A proline in a loop of HapK, a REDY-like protein from Cellvibrionales, stands out in a site made largely of polar and charged residues. HapK is the target here, and the binder is a nanobody.

Target sequence: MTTIVVLFNLKDGVDQDEYEQWARTVDIPSVRRLNGCGGFDVLRTQGLLNGSPDAPYSYVELIRVNSMDDFMAAVGAPAAQDVAAQFREFADGATFMVTESIE

Starting nanobody: QVQLVESGGGVVQPGRSLRLSCAASGFTISGRPSGWYRQAPGKQRELVASISSSGSITNYADSVKGRFTISRDNSKNTMYLQMNSLKPEDTAVYYCATARYSRRPDEGNLHWGQGTQVTVSS

Here is the predicted structure of the unmutated complex.
């Protein structure tokens, strides 16, 4: 199972409520509809497991990928690229990691 | 501009109570993991109490558990630390801190207040 893990914070001056509203109404529905996508979650960090608020990332995305070839082709479409461009206006240098499950 | 301002510190006798306030401006404190830290003379700053971004999870240092309570009033954009049964060893500068959702290269993961002194002495 391939999962793309995205770690990010918001850019300086970005309104958190505006980002989360955009994520709910634009990003999440758009990505979930892409061919090759098996699921998509946007997660807000609650803090570290030990209770500390000192976490390095405020947000995590999990993109479940059924077919990387189909997903990469779908992301190339103009509508998907528009959403990706909007994401880059909110996020401060997101790190995208391609991961695979360990049995 | 993001700012945190602590208030409510002072000098009190052992066994008394104080309530610290941390007023946030320039951002909404709800939705951010936050906490209270303290630094006693000659000691490192330590986490005393924390509250998750949703408010559903709180944590306390062993030395204050059962005596201190962290809370948040979203309508006032303010976090609180209720300190009961104060002891001389609670004497410290208390700082509130909240998670940054934006980051600069020269900054840590937290916004900090300027601190408020709490002194517990006979």
């Amino acid at each position: 199972m391939t999962t793309i893990v995205v770690l990010f914070n918001l850019k300086d001056g970005v309104d958190q409520d505006e980002y989360e509203q955009w994520a709910r109404t634009v990003d999440i529905p758009s990505v979930r509809r892409l061919n090759g996508c098996g699921g998509f979650d946007v997660l807000r960090t609650q803090g570290l497991l030990n209770g500390s608020p000192d976490a390095p990332y405020s947000y995590v995305e999990l993109i479940r990928v059924n077919s990387m070839d189909d997903f990469m082709a779908a992301v190339g479409a103009p509508a998907a690229q528009d959403v990706a461009a909007q994401f880059r206006e909110f996020a401060d240098g997101a790190t995208f990691m391609v991961t695979e499950s360990i049995e | 501009q993001v700012q945190l301002v602590e208030s409510g510190g002072g000098v009190v006798q052992p066994g008394r109570s104080l309530r610290l306030s941390c007023a946030a401006s320039g951002f909404t404190i709800s939705g951010r993991p936050s906490g209270w830290y303290r630094q006693a003379p000659g000691k490192q700053r330590e986490l005393v109490a924390s509250i998750s971004s949703s408010g559903s999870i709180t944590n306390y240092a062993d030395s204050v558990k059962g005596r201190f309570t962290i809370s948040r009033d979203n309508s006032k954009n303010t976090m609180y630390l209720q300190m009961n049964s104060l002891k001389p060893e609670d004497t410290a500068v208390y700082y509130c801190a909240t998670a940054r959702y934006s980051r600069r290269p020269d900054e840590g993961n937290l916004h900090w207040g300027q601190g408020t002194q709490v002194t517990v002495s006979s």

That proline is the target's Pro53; both chains are numbered sequentially, with no antibody scheme. All structures come from a prediction model, and each change's effect is inferred from those predictions rather than measured. The baseline is the best design so far.

## Trial 1: Position 103

What does R103I in CDR3 do? It is expected to hurt, so the starting sequence remains the baseline. Neither version can be placed reliably on the target, leaving no contacts to explain why.

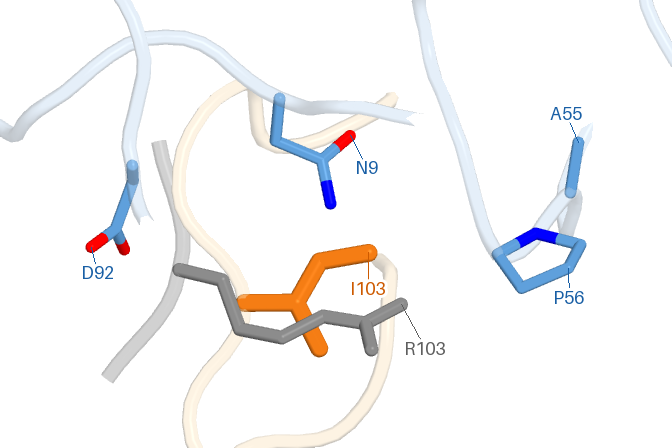
R103I near target Asn9, Ala55, Pro56 and Asp92, with the old side chain gray, the new one orange and target residues blue. Each close-up shows one of several predicted models, with close polar atoms joined by dashes; the description keeps to bonds found in a majority of the models.

## Trial 2: Two glycines

How does S52G in CDR2 fare with R103G? The pair is predicted to be beneficial and becomes the baseline. The nanobody now has a definite pose, though Gly52 only grazes target Gln46, and Gly103 target Asn9. Added flexibility or room may let the loops settle, but such faint contacts explain little.

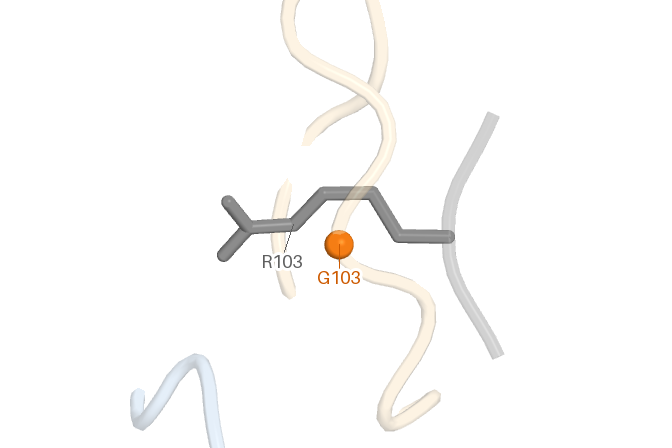
R103G, with the old binder laid onto the new pose and no target residue close enough to draw.

## Trial 3: Leucine and valine

What happens with G31L in CDR1 and Y101V in CDR3? The design is predicted to bind more tightly, and both changes carry forward. Where Gly31 only brushes target Gln16, Leu31 packs against Gln16 and Asp17, and its backbone hydrogen-bonds to Gln16. Tyr101 lies across target Asn9 and Ala55 through Ser58; the smaller Val101 keeps the Ser58 contact and pairs backbone to backbone with target Leu10. Nearby, binder Thr28 gains a hydrogen bond to target Asp17. Either change could account for the gain.

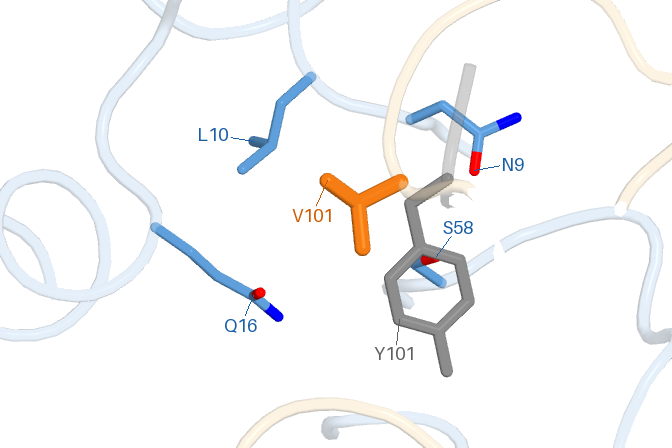
Y101V near target Asn9, Leu10, Gln16 and Ser58, with the old binder laid onto the new pose.

## Trial 4: Position 28

Does T28K in CDR1 make a difference? It is predicted to be neutral, and the baseline keeps Thr28. Lysine replaces threonine's hydrogen bond to target Asp17 with packing and a salt bridge, apparently an even trade.

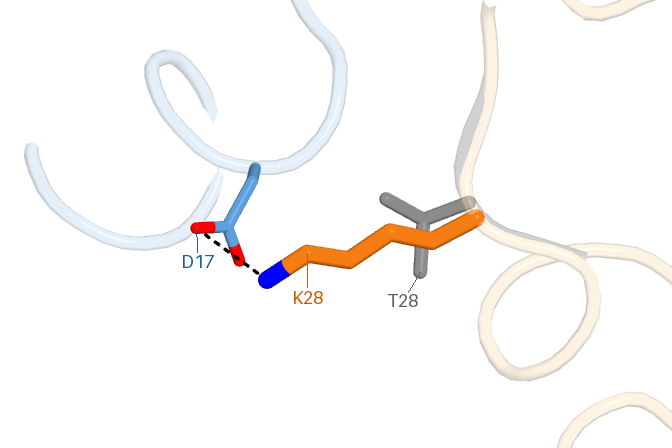
T28K beside target Asp17.

## Trial 5: Two serines

What follows from S54A in CDR2 and S102F in CDR3? They are expected to hurt greatly and are dropped. In the baseline, Ser54 hydrogen-bonds to target Gln46 and Ser102 to target Asp12. The variant has no reliable pose, perhaps because both hydroxyls are gone or because phenylalanine is too bulky.

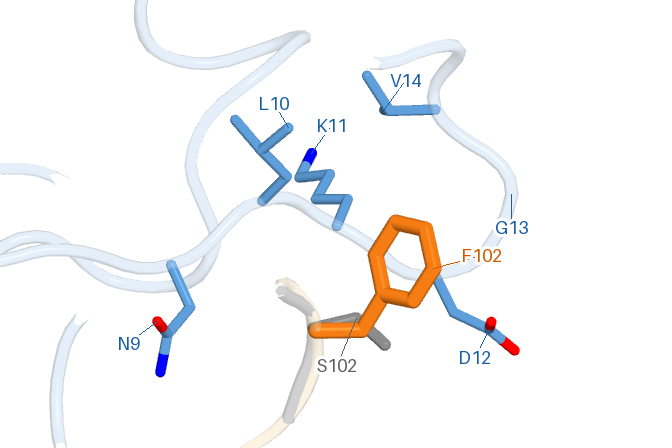
S102F beside the target loop from Asn9 to Val14.

## Trial 6: Positions 31 and 57

How does L31Y fare alongside I57Q in CDR2? This design is predicted to bind more weakly, so the baseline stands. Tyr31 keeps leucine's packing, reaches target Arg44 and hydrogen-bonds to Asp17, but its backbone bond to Gln16 disappears, as does binder Thr28's bond to Asp17. Gln57 scarcely meets target Gln46, against which isoleucine packs. These losses may outweigh the gains.

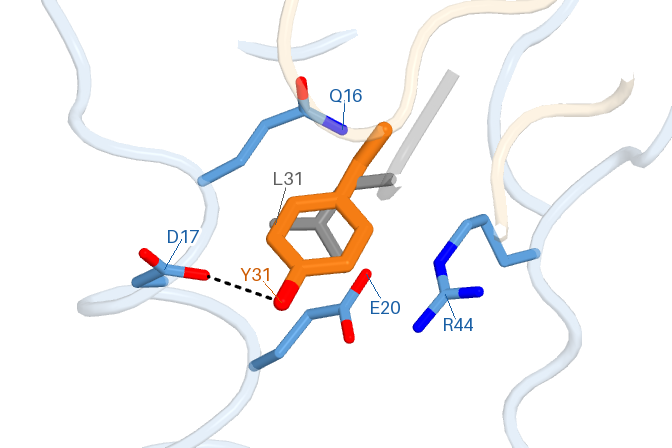
L31Y among target Gln16, Asp17, Glu20 and Arg44.

## Trial 7: Position 99

What is the effect of A99R in CDR3? It is expected to help, and it joins the baseline. Alanine hardly reaches target Pro53, whereas arginine hydrogen-bonds to target Asn9 and Ser58 and to the backbone of Ala55 and Pro56. Its length and multiple hydrogen-bond donors seem to suit this loop, despite a few contacts lost elsewhere in CDR3.

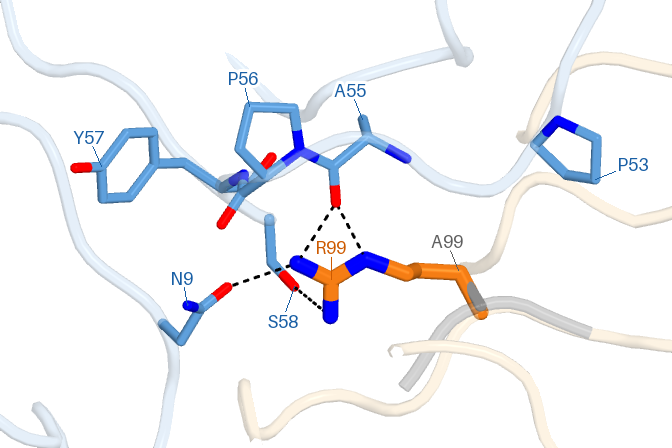
A99R with target Asn9, Pro53 and Ala55 through Ser58.

## Trial 8: Positions 31 and 99

What if L31W is combined with R99Q? The combination is predicted to be strongly deleterious, and neither change stays. Gln99 still hydrogen-bonds to the target loop but lacks arginine's bonds to Asn9 and Pro56. Trp31, like tyrosine, gains a bond to target Asp17 while losing the backbone bond to Gln16. Shorter reach at 99, extra bulk at 31, or both may be responsible.

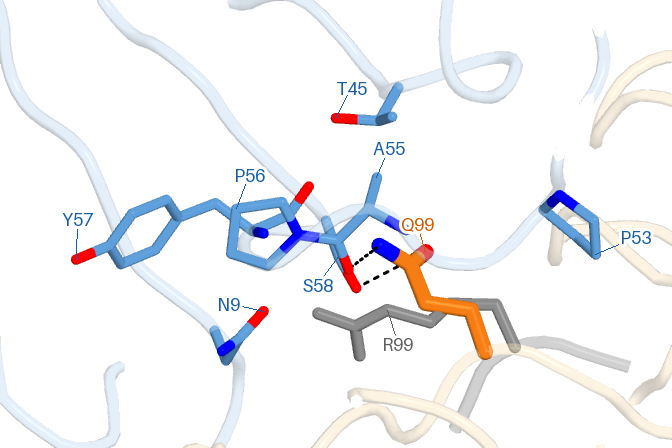
R99Q with target Asn9, Thr45, Pro53 and Ala55 through Ser58.

## Trial 9: Histidine and threonine

How do L31H and S54T compare with the baseline? They are expected to hurt and are set aside. His31 keeps the backbone bond to target Gln16 but packs against Arg44 instead of Gln16 and Asp17. Thr54 retains a side-chain bond to target Gln46 while losing serine's backbone bond. Either shift could loosen the fit.

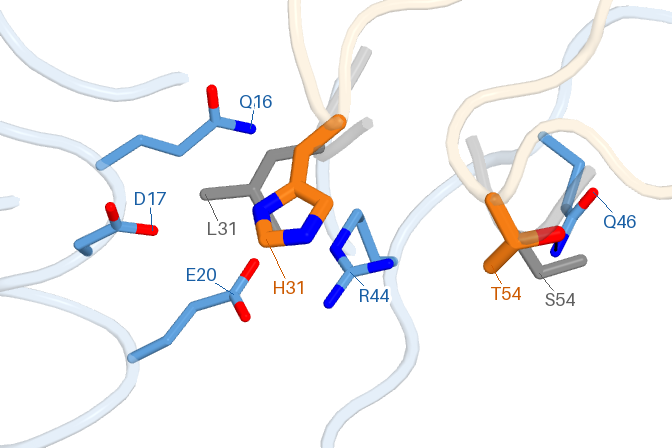
L31H and S54T with target Gln16, Asp17, Glu20, Arg44 and Gln46.

## Trial 10: Positions 28 and 30

What does T28K do when S30R accompanies it in CDR1? The nanobody is predicted to bind more tightly, and both enter the baseline. Lys28 replaces threonine's hydrogen bond with salt bridges to target Asp15 and Asp17. Arg30 also bridges to Asp17, where serine has no steady partner. Positive charge plausibly complements this acidic patch. Trial 4 hints that Arg30 matters, alone or with Lys28, though it uses an earlier baseline.

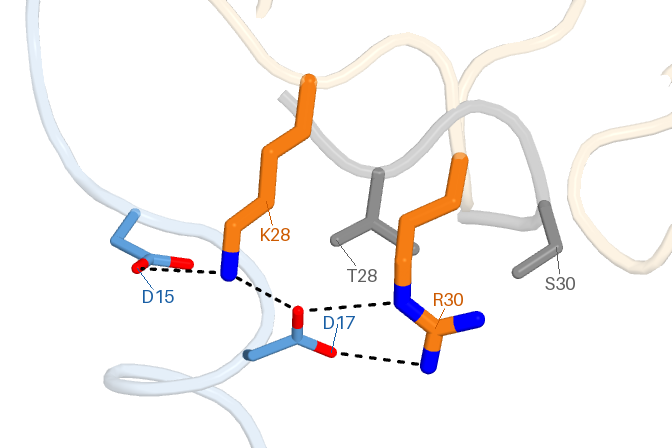
T28K and S30R beside target Asp15 and Asp17.

## Trial 11: Positions 30 and 109

What comes of R30Y together with N109K in CDR3? The variant is predicted to bind much more weakly and is discarded. Tyr30 only skims target Asp17, losing arginine's salt bridge, and binder Lys28 lets go of target Asp15. Lys109 swaps asparagine's side-chain bond to target Asp54 for a backbone bond, forming no salt bridge despite its charge.

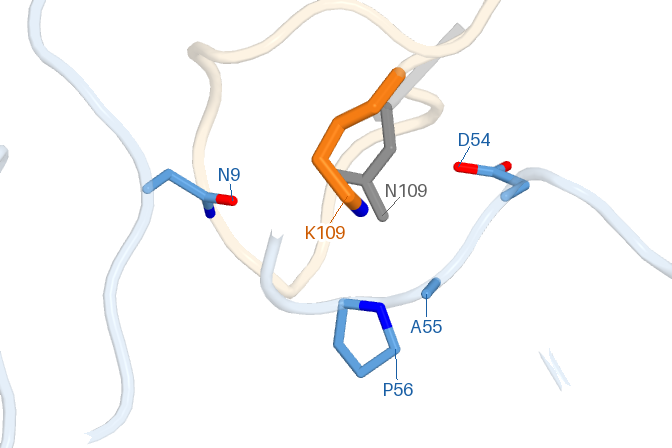
N109K near target Asn9, Asp54, Ala55 and Pro56.

## Trial 12: Positions 30 and 99

How does R30Y fare with R99H? This pairing is expected to hurt badly, leaving the baseline unchanged. The same CDR1 salt bridges vanish. His99 bonds to the backbone of target Ala55 but misses Asn9 and Pro56, as glutamine does. That pattern suggests arginine's reach matters, although the two changes cannot be separated.

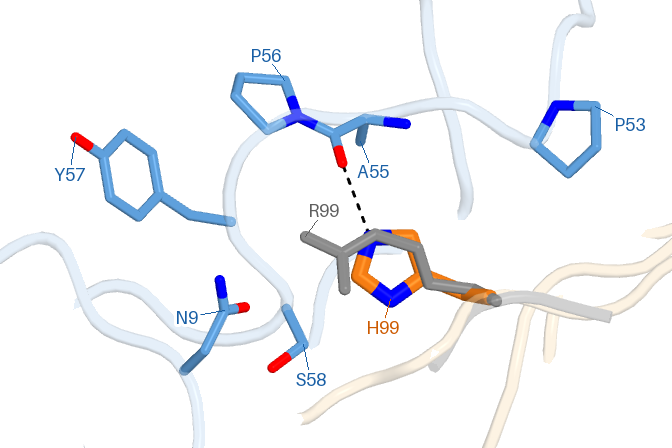
R99H with target Asn9, Pro53 and Ala55 through Ser58.

## Trial 13: Positions 33 and 101

What about P33H in CDR1 with V101Q? They are predicted to be highly deleterious and are not kept. His33 retains proline's packing against target Gln46 and Pro53 and adds bonds to the target backbone. Gln101 adds bonds to the backbone of target Lys11 and Val14 but loses valine's packing against Gln16. Binder Lys28 also loses its bridge to target Asp15. The new bonds may not repay the cost of burying polar groups and disturbing CDR1.

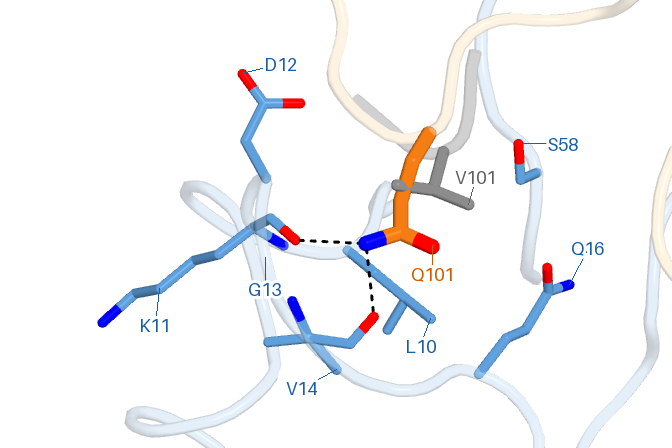
V101Q with target Leu10 through Val14, Gln16 and Ser58.

## Trial 14: Positions 35 and 102

Where do G35N in CDR1 and S102Y lead? The design is predicted to bind far more weakly, so the baseline holds. Gly35 lightly touches target Pro53 and Ser102 bonds to target Asp12, but the variant cannot be placed with confidence. As in trial 5, an aromatic ring at 102 may not fit, though crowding at 35 is also possible.

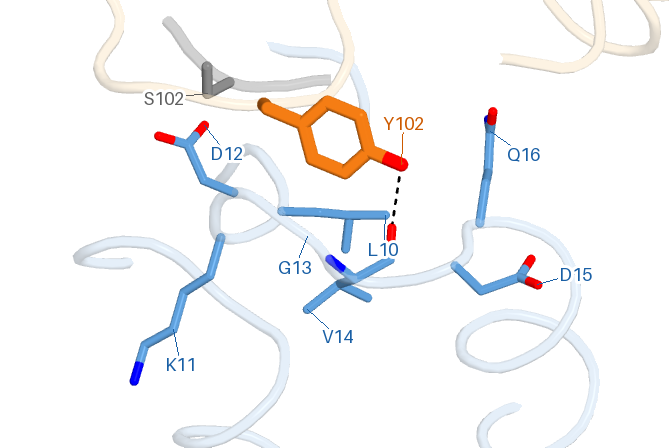
S102Y beside target Leu10 through Gln16.

## Trial 15: Positions 28 and 32

What do K28D and R32W do in CDR1? They are expected to hurt severely, and both are rejected. Lys28 bridges to target Asp15 and Asp17, while Arg32 only brushes Gln16. Aspartate would probably repel that patch and tryptophan could crowd it, but there is no dependable pose to confirm either.

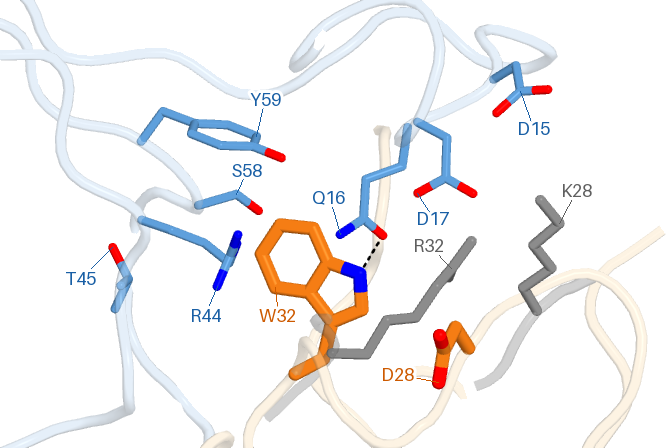
K28D and R32W with target residues including Asp15, Gln16, Asp17 and Arg44.

## Trial 16: Glycine and alanine

What is the result of L31G with V101A? The pair is predicted to be strongly deleterious, and the baseline stays. Both positions keep their backbone bonds, to target Gln16 and Leu10 respectively, but their packing against Gln16, Arg44 and Leu10 disappears. Backbone bonds alone appear insufficient.

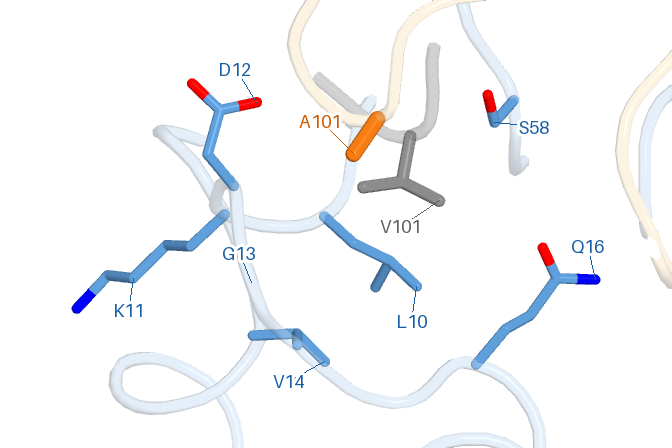
V101A with target Leu10 through Val14, Gln16 and Ser58.

## What the predictions favor

The best design comes from trial 10 and carries T28K, S30R, G31L, S52G, A99R, Y101V and R103G. It has a confidently modelled interface and is predicted to bind far more tightly than the start.

Final nanobody: QVQLVESGGGVVQPGRSLRLSCAASGFKIRLRPSGWYRQAPGKQRELVASIGSSGSITNYADSVKGRFTISRDNSKNTMYLQMNSLKPEDTAVYYCATRRVSGRPDEGNLHWGQGTQVTVSS

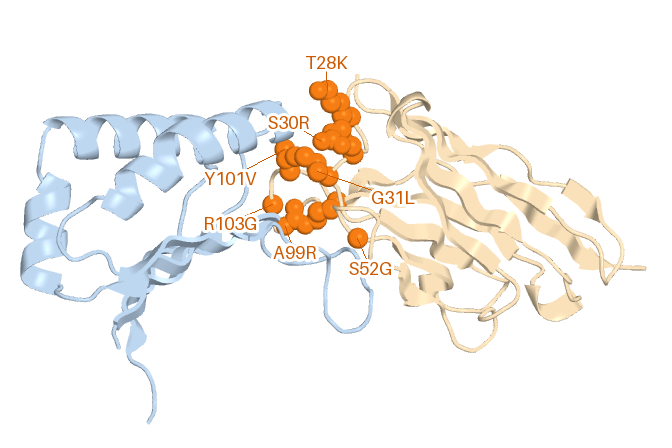
The final complex, with the target pale blue, the binder pale orange and side chains that differ from the start as orange spheres.

The predictions favor positive side chains at binder positions 28 and 30, facing target Asp15 and Asp17, and medium-sized aliphatic ones at 31 and 101, around target Gln16. Arginine at 99, reaching target Asn9 and the Ala55–Pro56 backbone, is the only gain isolated by a single change. Small polar serines at 54 and 102 appear to suit target Gln46 and Asp12, while binder Pro33, Tyr37, Leu47 and Leu110 pack around target Pro53.

They disfavor aromatics at 30, 31 or 102, an acid at 28, shorter residues at 99, larger polar residues at 33 and 101, and trimming 31 and 101 together. These warnings come from paired changes, so each is tentative for any one position.